The target is large ribosomal subunit protein uL29 from Chloroflexota.

Target sequence: MDISEIRGLSDADLEAQLLDAKQELWKIRFDLATRQEKNYSRLPATRKRIARILTVMTERQHAAADAGSDDAAQPAPAEPQKAAS

Starting antibody Fv, numbered sequentially along each chain: VH: QVQLQQWGAGLLKPSETLSLTCAVYGGSLSGFFWSWIRQPPGKGLEWIGEIALYGLTNYNPSLKSRVTMSVDTSKNQFSLKVSSVTAADTAVYFCARMIPGFLEDDVWGKGTTVTVSS VL: QSVLTQPPSASGTPGQRVSISCSGSSSYIRYWDVWWYQQLPGTAPKLLIFGYSKRPSGVPDRFSGSKSGTSASLAISGLRSEDEADYYCAAFALVKFRTVFGTGTKVTVL

The predicted pose of the binder on its target:
């Protein structure tokens, strides 16, 4: 799932995706530690998935904090789904 | 019930290599990542790194250039080396099995005090 | 700042409630991989809370963990002299694949 697809998710869906990615991470670590998995490239792939999800969550958190500061004195613009670099 | 026993030289001179060993009793090395953590006197905990049975390692970037971890499967042990020690490496060193955030199966060694003379 | 920040100290009298905050970047605390250690003087850390709010077997129920917004908290209710110790939060940095410890809090029972 690329970052544009992740930016289309609701906050609830982002949290569900993060939970799934964390469970995948722990399964991969266990499989590598028992040699049931030998392909170390699955760790970087899972790392990238997690990093993309966290990037979008952090952007939305910053947008929500800006909107809520001084009792929402500065309303948020449209959903903070603008492309990050 | 898994238990960890650790040992190694406690007094070092600057530029020497710190070498510590941790033995695992009541369980296998397989299926886990095994960690080293240190705590300088009067200071907080610092994670050094972790190793899995087949050589997959993750090291703290601030120490990575001087740190090597290894596993001896025949002895059910894992080890830490820190090269080129200075007084800043004076600390209590712990080995541990940590399963971050998910399970209560956390296990720690009792610690080994390492002093680097000035 | 890549570390989890805790107050350096907290204190209370026997029977009181003491809370310890643990805060850092939103990616650590907000995203649920926080646990807590108790370290008695001269000993190894002991797991006190995992899964941000669950207690291992043998940990009294007067220890509780919670998460609120961008921080996690450890609470000790019914404070006892034996609770005088250092307390550390910890988190796993999911992208960096490393454990990060909090700065530590010394709890004093007055």

All structures and binding outcomes here are predicted by computation, not measured.

## Trial 1

What does light-chain V95N, a polar substitution in CDR-L3, do?

Result: Computed binding is about the same. V95 lies against target R47, I50 and A51, with a backbone hydrogen bond to R47, whereas N95 only grazes target L54. New hydrogen bonds from light-chain Y28 and Y31 to target T58 and E15 may compensate. The starting sequence remains the working design.

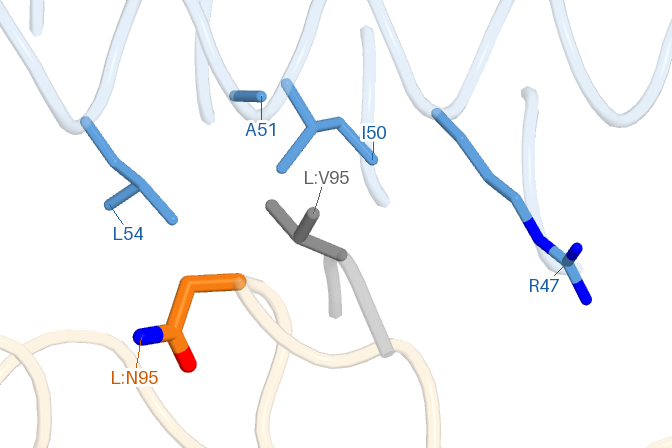
Light-chain V95N, with the old side chain gray, the new one orange, and target R47, I50, A51 and L54 blue. In every panel, a dashed line is a polar contact in that particular model; some don't hold up in repeat predictions, and the text doesn't count them.

## Trial 2

What if light-chain V95L is paired with heavy-chain P100T in CDR-H3?

Result: Computed binding goes up, and both substitutions are kept. Threonine rests on target W26 as proline did. Leucine retains the backbone hydrogen bond to target R47 while shifting its packing from R47 to L54. That nonpolar contact may help, but neither substitution is tested alone.

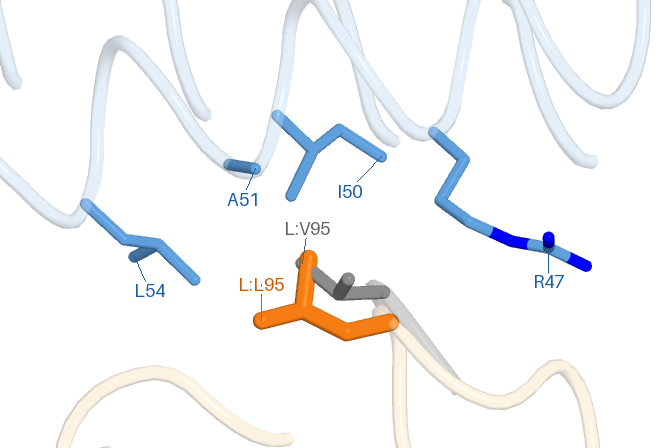
Light-chain V95L beside target R47, I50, A51 and L54.

## Trial 3

How does heavy-chain G101P, the next position in CDR-H3, fare?

Result: The modelled interaction gets much stronger. Glycine hardly reaches target W26, while proline sets its ring against it and may also stiffen the loop. Heavy-chain S30 and Y54 gain hydrogen bonds to target A33 and Y40, respectively. G101P joins the working design.

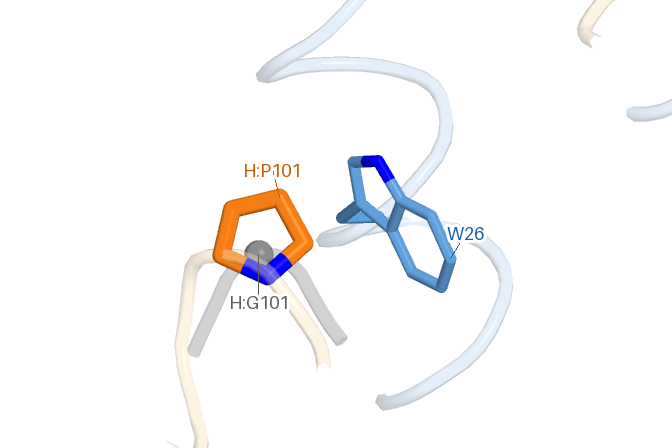
Heavy-chain G101P at target W26, with the old binder laid onto the new pose.

## Trial 4

What follows from heavy-chain S30L in CDR-H1?

Result: Computed binding goes down sharply, so serine stays. Leucine touches target T34 but has no hydroxyl to hydrogen-bond with the backbone of target A33. The bond between heavy-chain Y54 and target Y40 also disappears, suggesting that the added packing cannot replace these polar links.

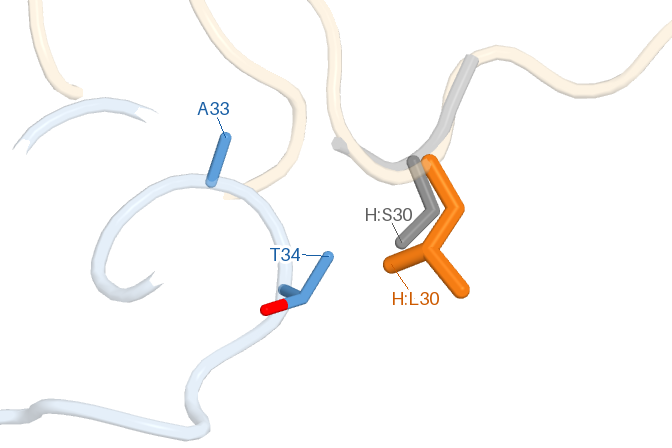
Heavy-chain S30L beside target A33 and T34.

## Trial 5

What happens with light-chain F92T in CDR-L3?

Result: The modelled interaction gets much weaker, and the substitution is dropped. Phenylalanine spans target W26 and R29, but threonine reaches only W26, so the broad ring probably matters. The hydrogen bonds gained in trial 3 are lost too.

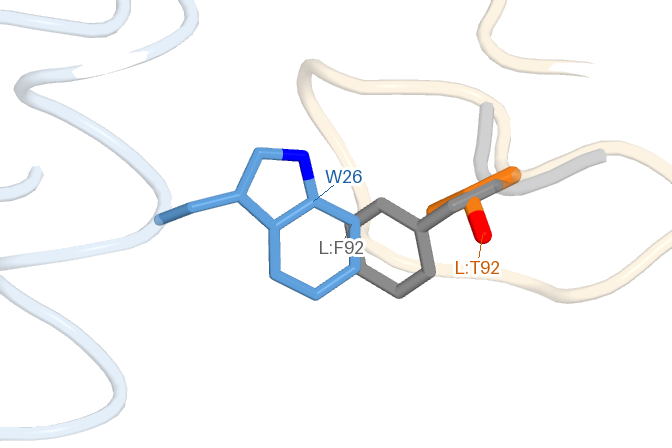
Light-chain F92T at target W26, with the old binder overlaid on the new pose.

## Trial 6

What does a negative charge in CDR-L3, light-chain F97E, do?

Result: Computed binding goes up. Phenylalanine lies against target L25, L43 and R47. Glutamate gives up the leucines but forms salt bridges with target R29 and R47, and pairing with these positive charges appears to outweigh the lost packing. F97E is carried forward.

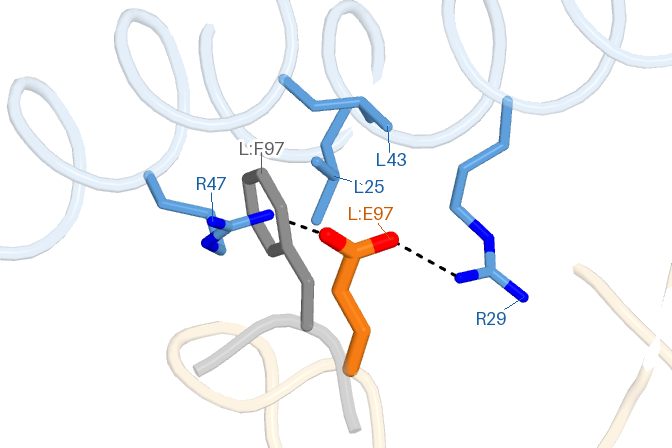
Light-chain F97E among target L25, R29, L43 and R47.

## Trial 7

How does heavy-chain F102I in CDR-H3 compare?

Result: Computed binding holds about level, and phenylalanine is retained. The pose shifts, with isoleucine keeping the contact with target W26 but losing K27. An aromatic ring does not seem essential here.

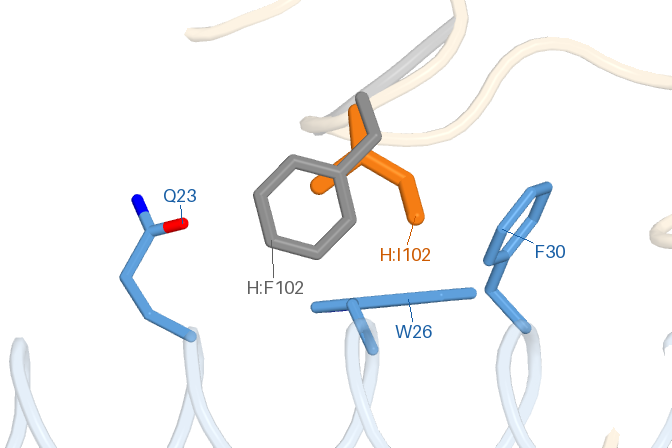
Heavy-chain F102I near target Q23, W26 and F30, with the old binder overlaid on the new pose.

## Trial 8

What comes of combining heavy-chain F33P in CDR-H1 and Y54D in CDR-H2?

Result: The modelled interaction gets far weaker, and neither is kept. Proline loses most of phenylalanine's contact with target R29. Aspartate hydrogen-bonds to target Y40 but leaves A33, T34 and R35, which tyrosine covered. The pose also shifts, and either lost ring could be responsible.

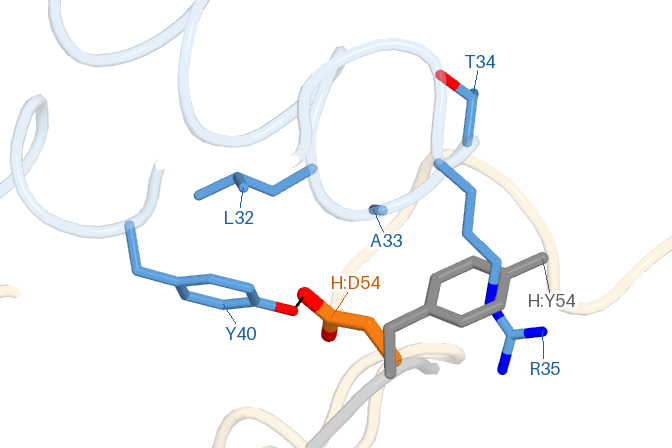
Heavy-chain Y54D with target L32, A33, T34, R35 and Y40.

## Trial 9

What is the effect of light-chain Y28L in CDR-L1?

Result: Computed binding is essentially unchanged. Leucine meets target L54 just as tyrosine does, so either seems to serve beside this nonpolar residue. The working design keeps tyrosine.

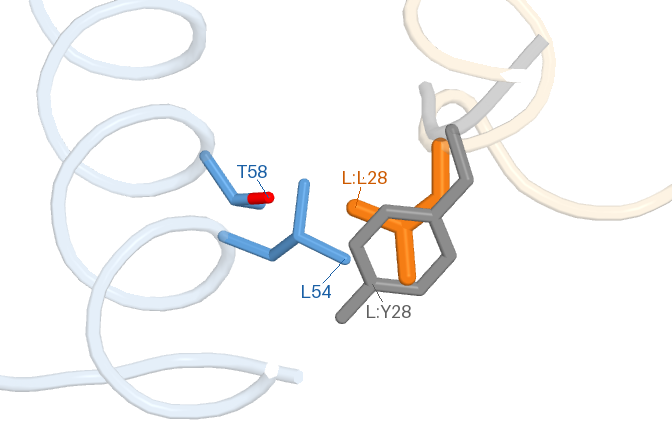
Light-chain Y28L near target L54 and T58.

## Trial 10

And light-chain Y28V together with heavy-chain L53Q in CDR-H2?

Result: Computed binding goes down, and both are set aside. Valine loses target L54, while glutamine, like leucine, only brushes target A33. The cost may be indirect, since heavy-chain S30 and Y54 lose their hydrogen bonds to the target.

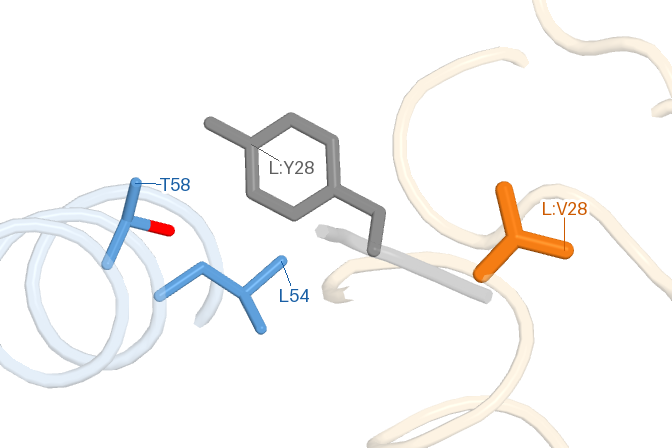
Light-chain Y28V near target L54 and T58.

## Trial 11

What if heavy-chain F32Y in CDR-H1 accompanies light-chain E97F?

Result: The modelled interaction gets much weaker, so the pair is discarded. Either ring at heavy-chain 32 merely skims target A33. Light-chain F97 regains target L25 and L43 but forfeits the salt bridges to R29 and R47, the likelier cause given trial 6.

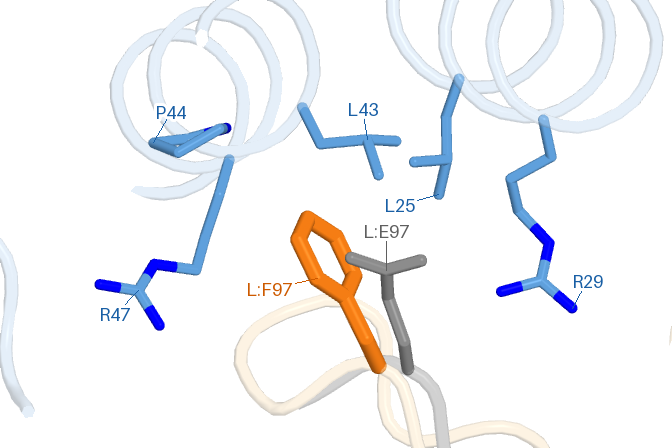
Light-chain E97F among target L25, R29, L43, P44 and R47.

## Trial 12

What does a shorter acid in CDR-H2, heavy-chain E50D, do?

Result: Computed binding barely moves. Both acids form a salt bridge with target R29, suggesting that charge matters more here than length. Glutamate stays.

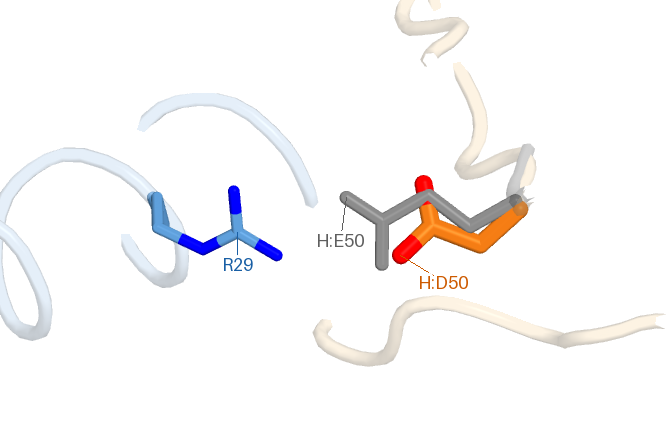
Heavy-chain E50D beside target R29.

## Trial 13

How does light-chain Y28T fare?

Result: The modelled interaction is about as strong as before, and the working design stands. Threonine gives up target L54 and finds no lasting partner, which implies that tyrosine's contact contributes little.

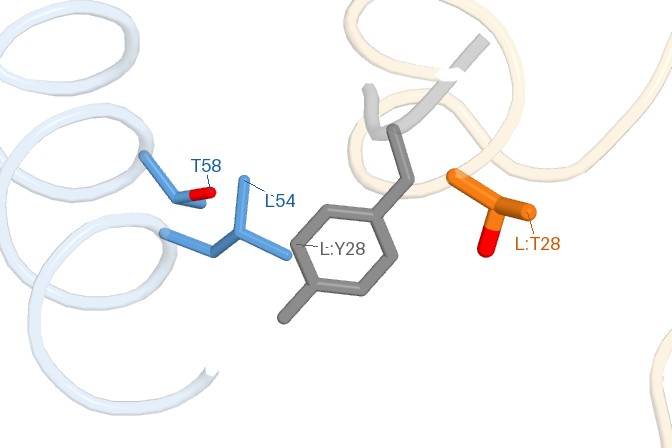
Light-chain Y28T near target L54 and T58.

## Trial 14

What do light-chain L95V and E97Y do together?

Result: Computed binding goes down steeply, and neither is adopted. In a shifted pose, valine gains a backbone hydrogen bond to target R47 but loses I50 and L54. Tyrosine lies against target L25, R29, L43 and R47 and hydrogen-bonds to R29, yet cannot form salt bridges. The missing charge is a plausible cause, though it is not isolated here.

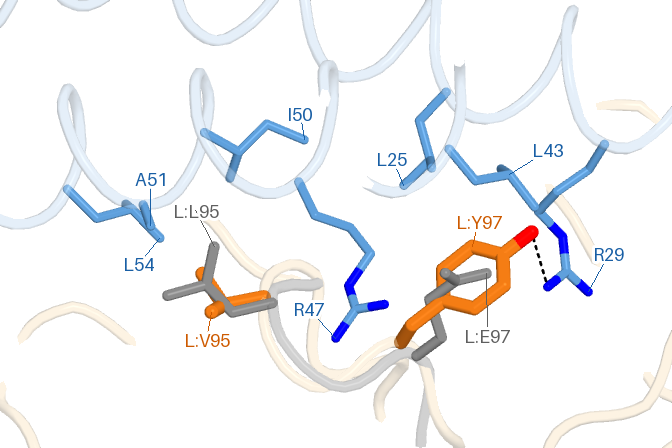
Light-chain L95V and E97Y with target L25, R29, L43, R47, I50, A51 and L54.

## Trial 15

What about heavy-chain L53F with light-chain R30K in CDR-L1?

Result: The modelled interaction gets weaker, so both are dropped. Phenylalanine reaches target R35, but heavy-chain Y54 leaves target A33 and T34, and heavy-chain S30 loses its hydrogen bond. Lysine gives up arginine's contact with target Q61. Either chain could account for the decline.

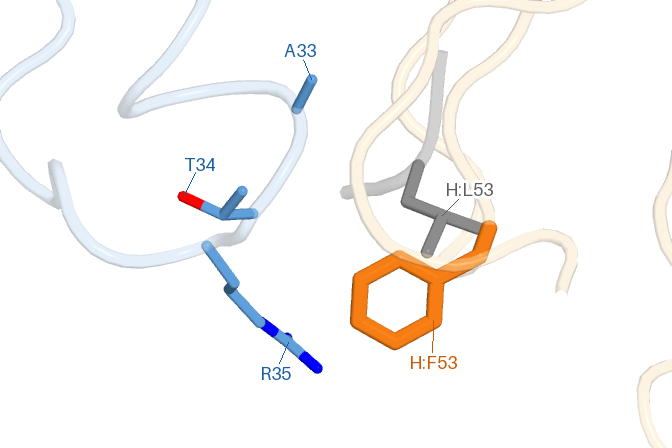
Heavy-chain L53F beside target A33, T34 and R35.

## Trial 16

How do heavy-chain G31D, Y54S and L56I, across CDR-H1 and CDR-H2, compare?

Result: Computed binding goes down, and none is kept. Aspartate loses glycine's backbone-to-backbone hydrogen bond with target A33, and heavy-chain S30 lets go of the same residue. The new serine bonds to the backbone of target L32 and A33 but loses T34 and Y40, while isoleucine loses target A33. Disturbing CDR-H1 may cost more than the new bonds supply.

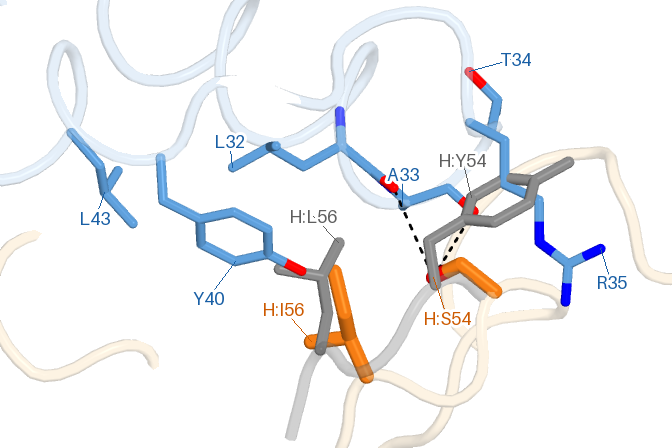
Heavy-chain Y54S and L56I with target L32, A33, T34, R35 and Y40.

## Trial 17

What happens when heavy-chain P101L comes with light-chain Y28S and L95V?

Result: The modelled interaction gets stronger, and all three enter the working design. Heavy-chain L101 keeps target W26 and extends to K22 and Q23. Serine loses target L54, as does valine, which gains a backbone hydrogen bond to target R47. Leucine's longer reach may help, but the credit cannot be assigned.

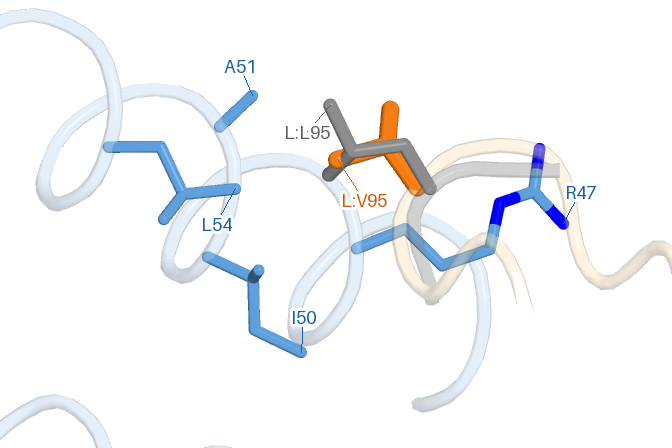
Light-chain L95V beside target R47, I50, A51 and L54.

## Trial 18

What follows from heavy-chain Y54S and L101G plus light-chain V95L?

Result: Computed binding goes down a long way, and the working design is unchanged. The pose shifts, and glycine leaves target K22, Q23 and W26. Serine trades tyrosine's broad contact for a hydrogen bond to the backbone of target L32, while light-chain L95 lacks valine's bond to target R47. These losses probably add up.

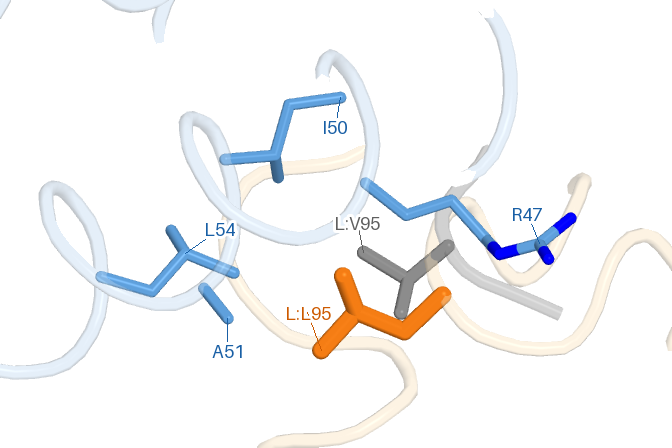
Light-chain V95L beside target R47, I50, A51 and L54.

## What the predictions favor

The best design overall comes from trial 17, with far stronger computed binding than the start. It carries heavy-chain P100T and G101L and light-chain Y28S and F97E.

Final sequence: VH: QVQLQQWGAGLLKPSETLSLTCAVYGGSLSGFFWSWIRQPPGKGLEWIGEIALYGLTNYNPSLKSRVTMSVDTSKNQFSLKVSSVTAADTAVYFCARMITLFLEDDVWGKGTTVTVSS VL: QSVLTQPPSASGTPGQRVSISCSGSSSSIRYWDVWWYQQLPGTAPKLLIFGYSKRPSGVPDRFSGSKSGTSASLAISGLRSEDEADYYCAAFALVKERTVFGTGTKVTVL

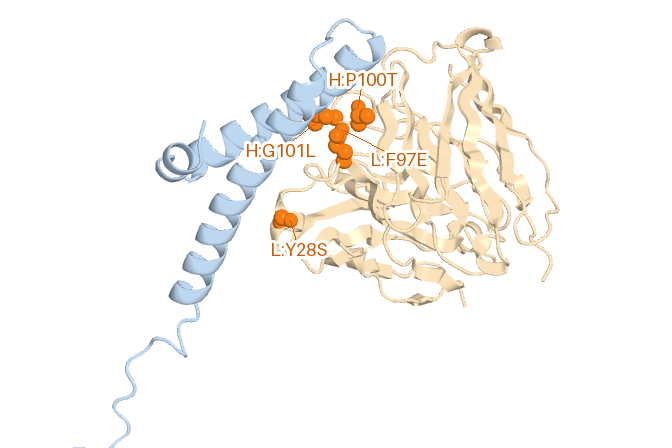
The final complex, with the target pale blue, the binder pale orange and side chains that differ from the start as orange spheres.

The predictions favor acids facing target R29 and R47: glutamate at light-chain 97 and either acid at heavy-chain 50. Around target W26, they favor phenylalanine at light-chain 92, proline or leucine at heavy-chain 101, and a nonpolar residue at heavy-chain 102.

Near target A33, they favor keeping the hydrogen bonds of heavy-chain S30 and G31 and the ring of heavy-chain Y54, though only S30 is tested alone. Light-chain Y31, D33 and L94 gather around target K22 but are never varied, while light-chain 28 and 95 tolerate several side chains.

The substitutions to avoid, on these predictions, are those that swap the light-chain 97 charge for an aromatic ring, pare light-chain 92 or heavy-chain 101 down to threonine or glycine respectively, or break the CDR-H1 hydrogen bonds to the target backbone.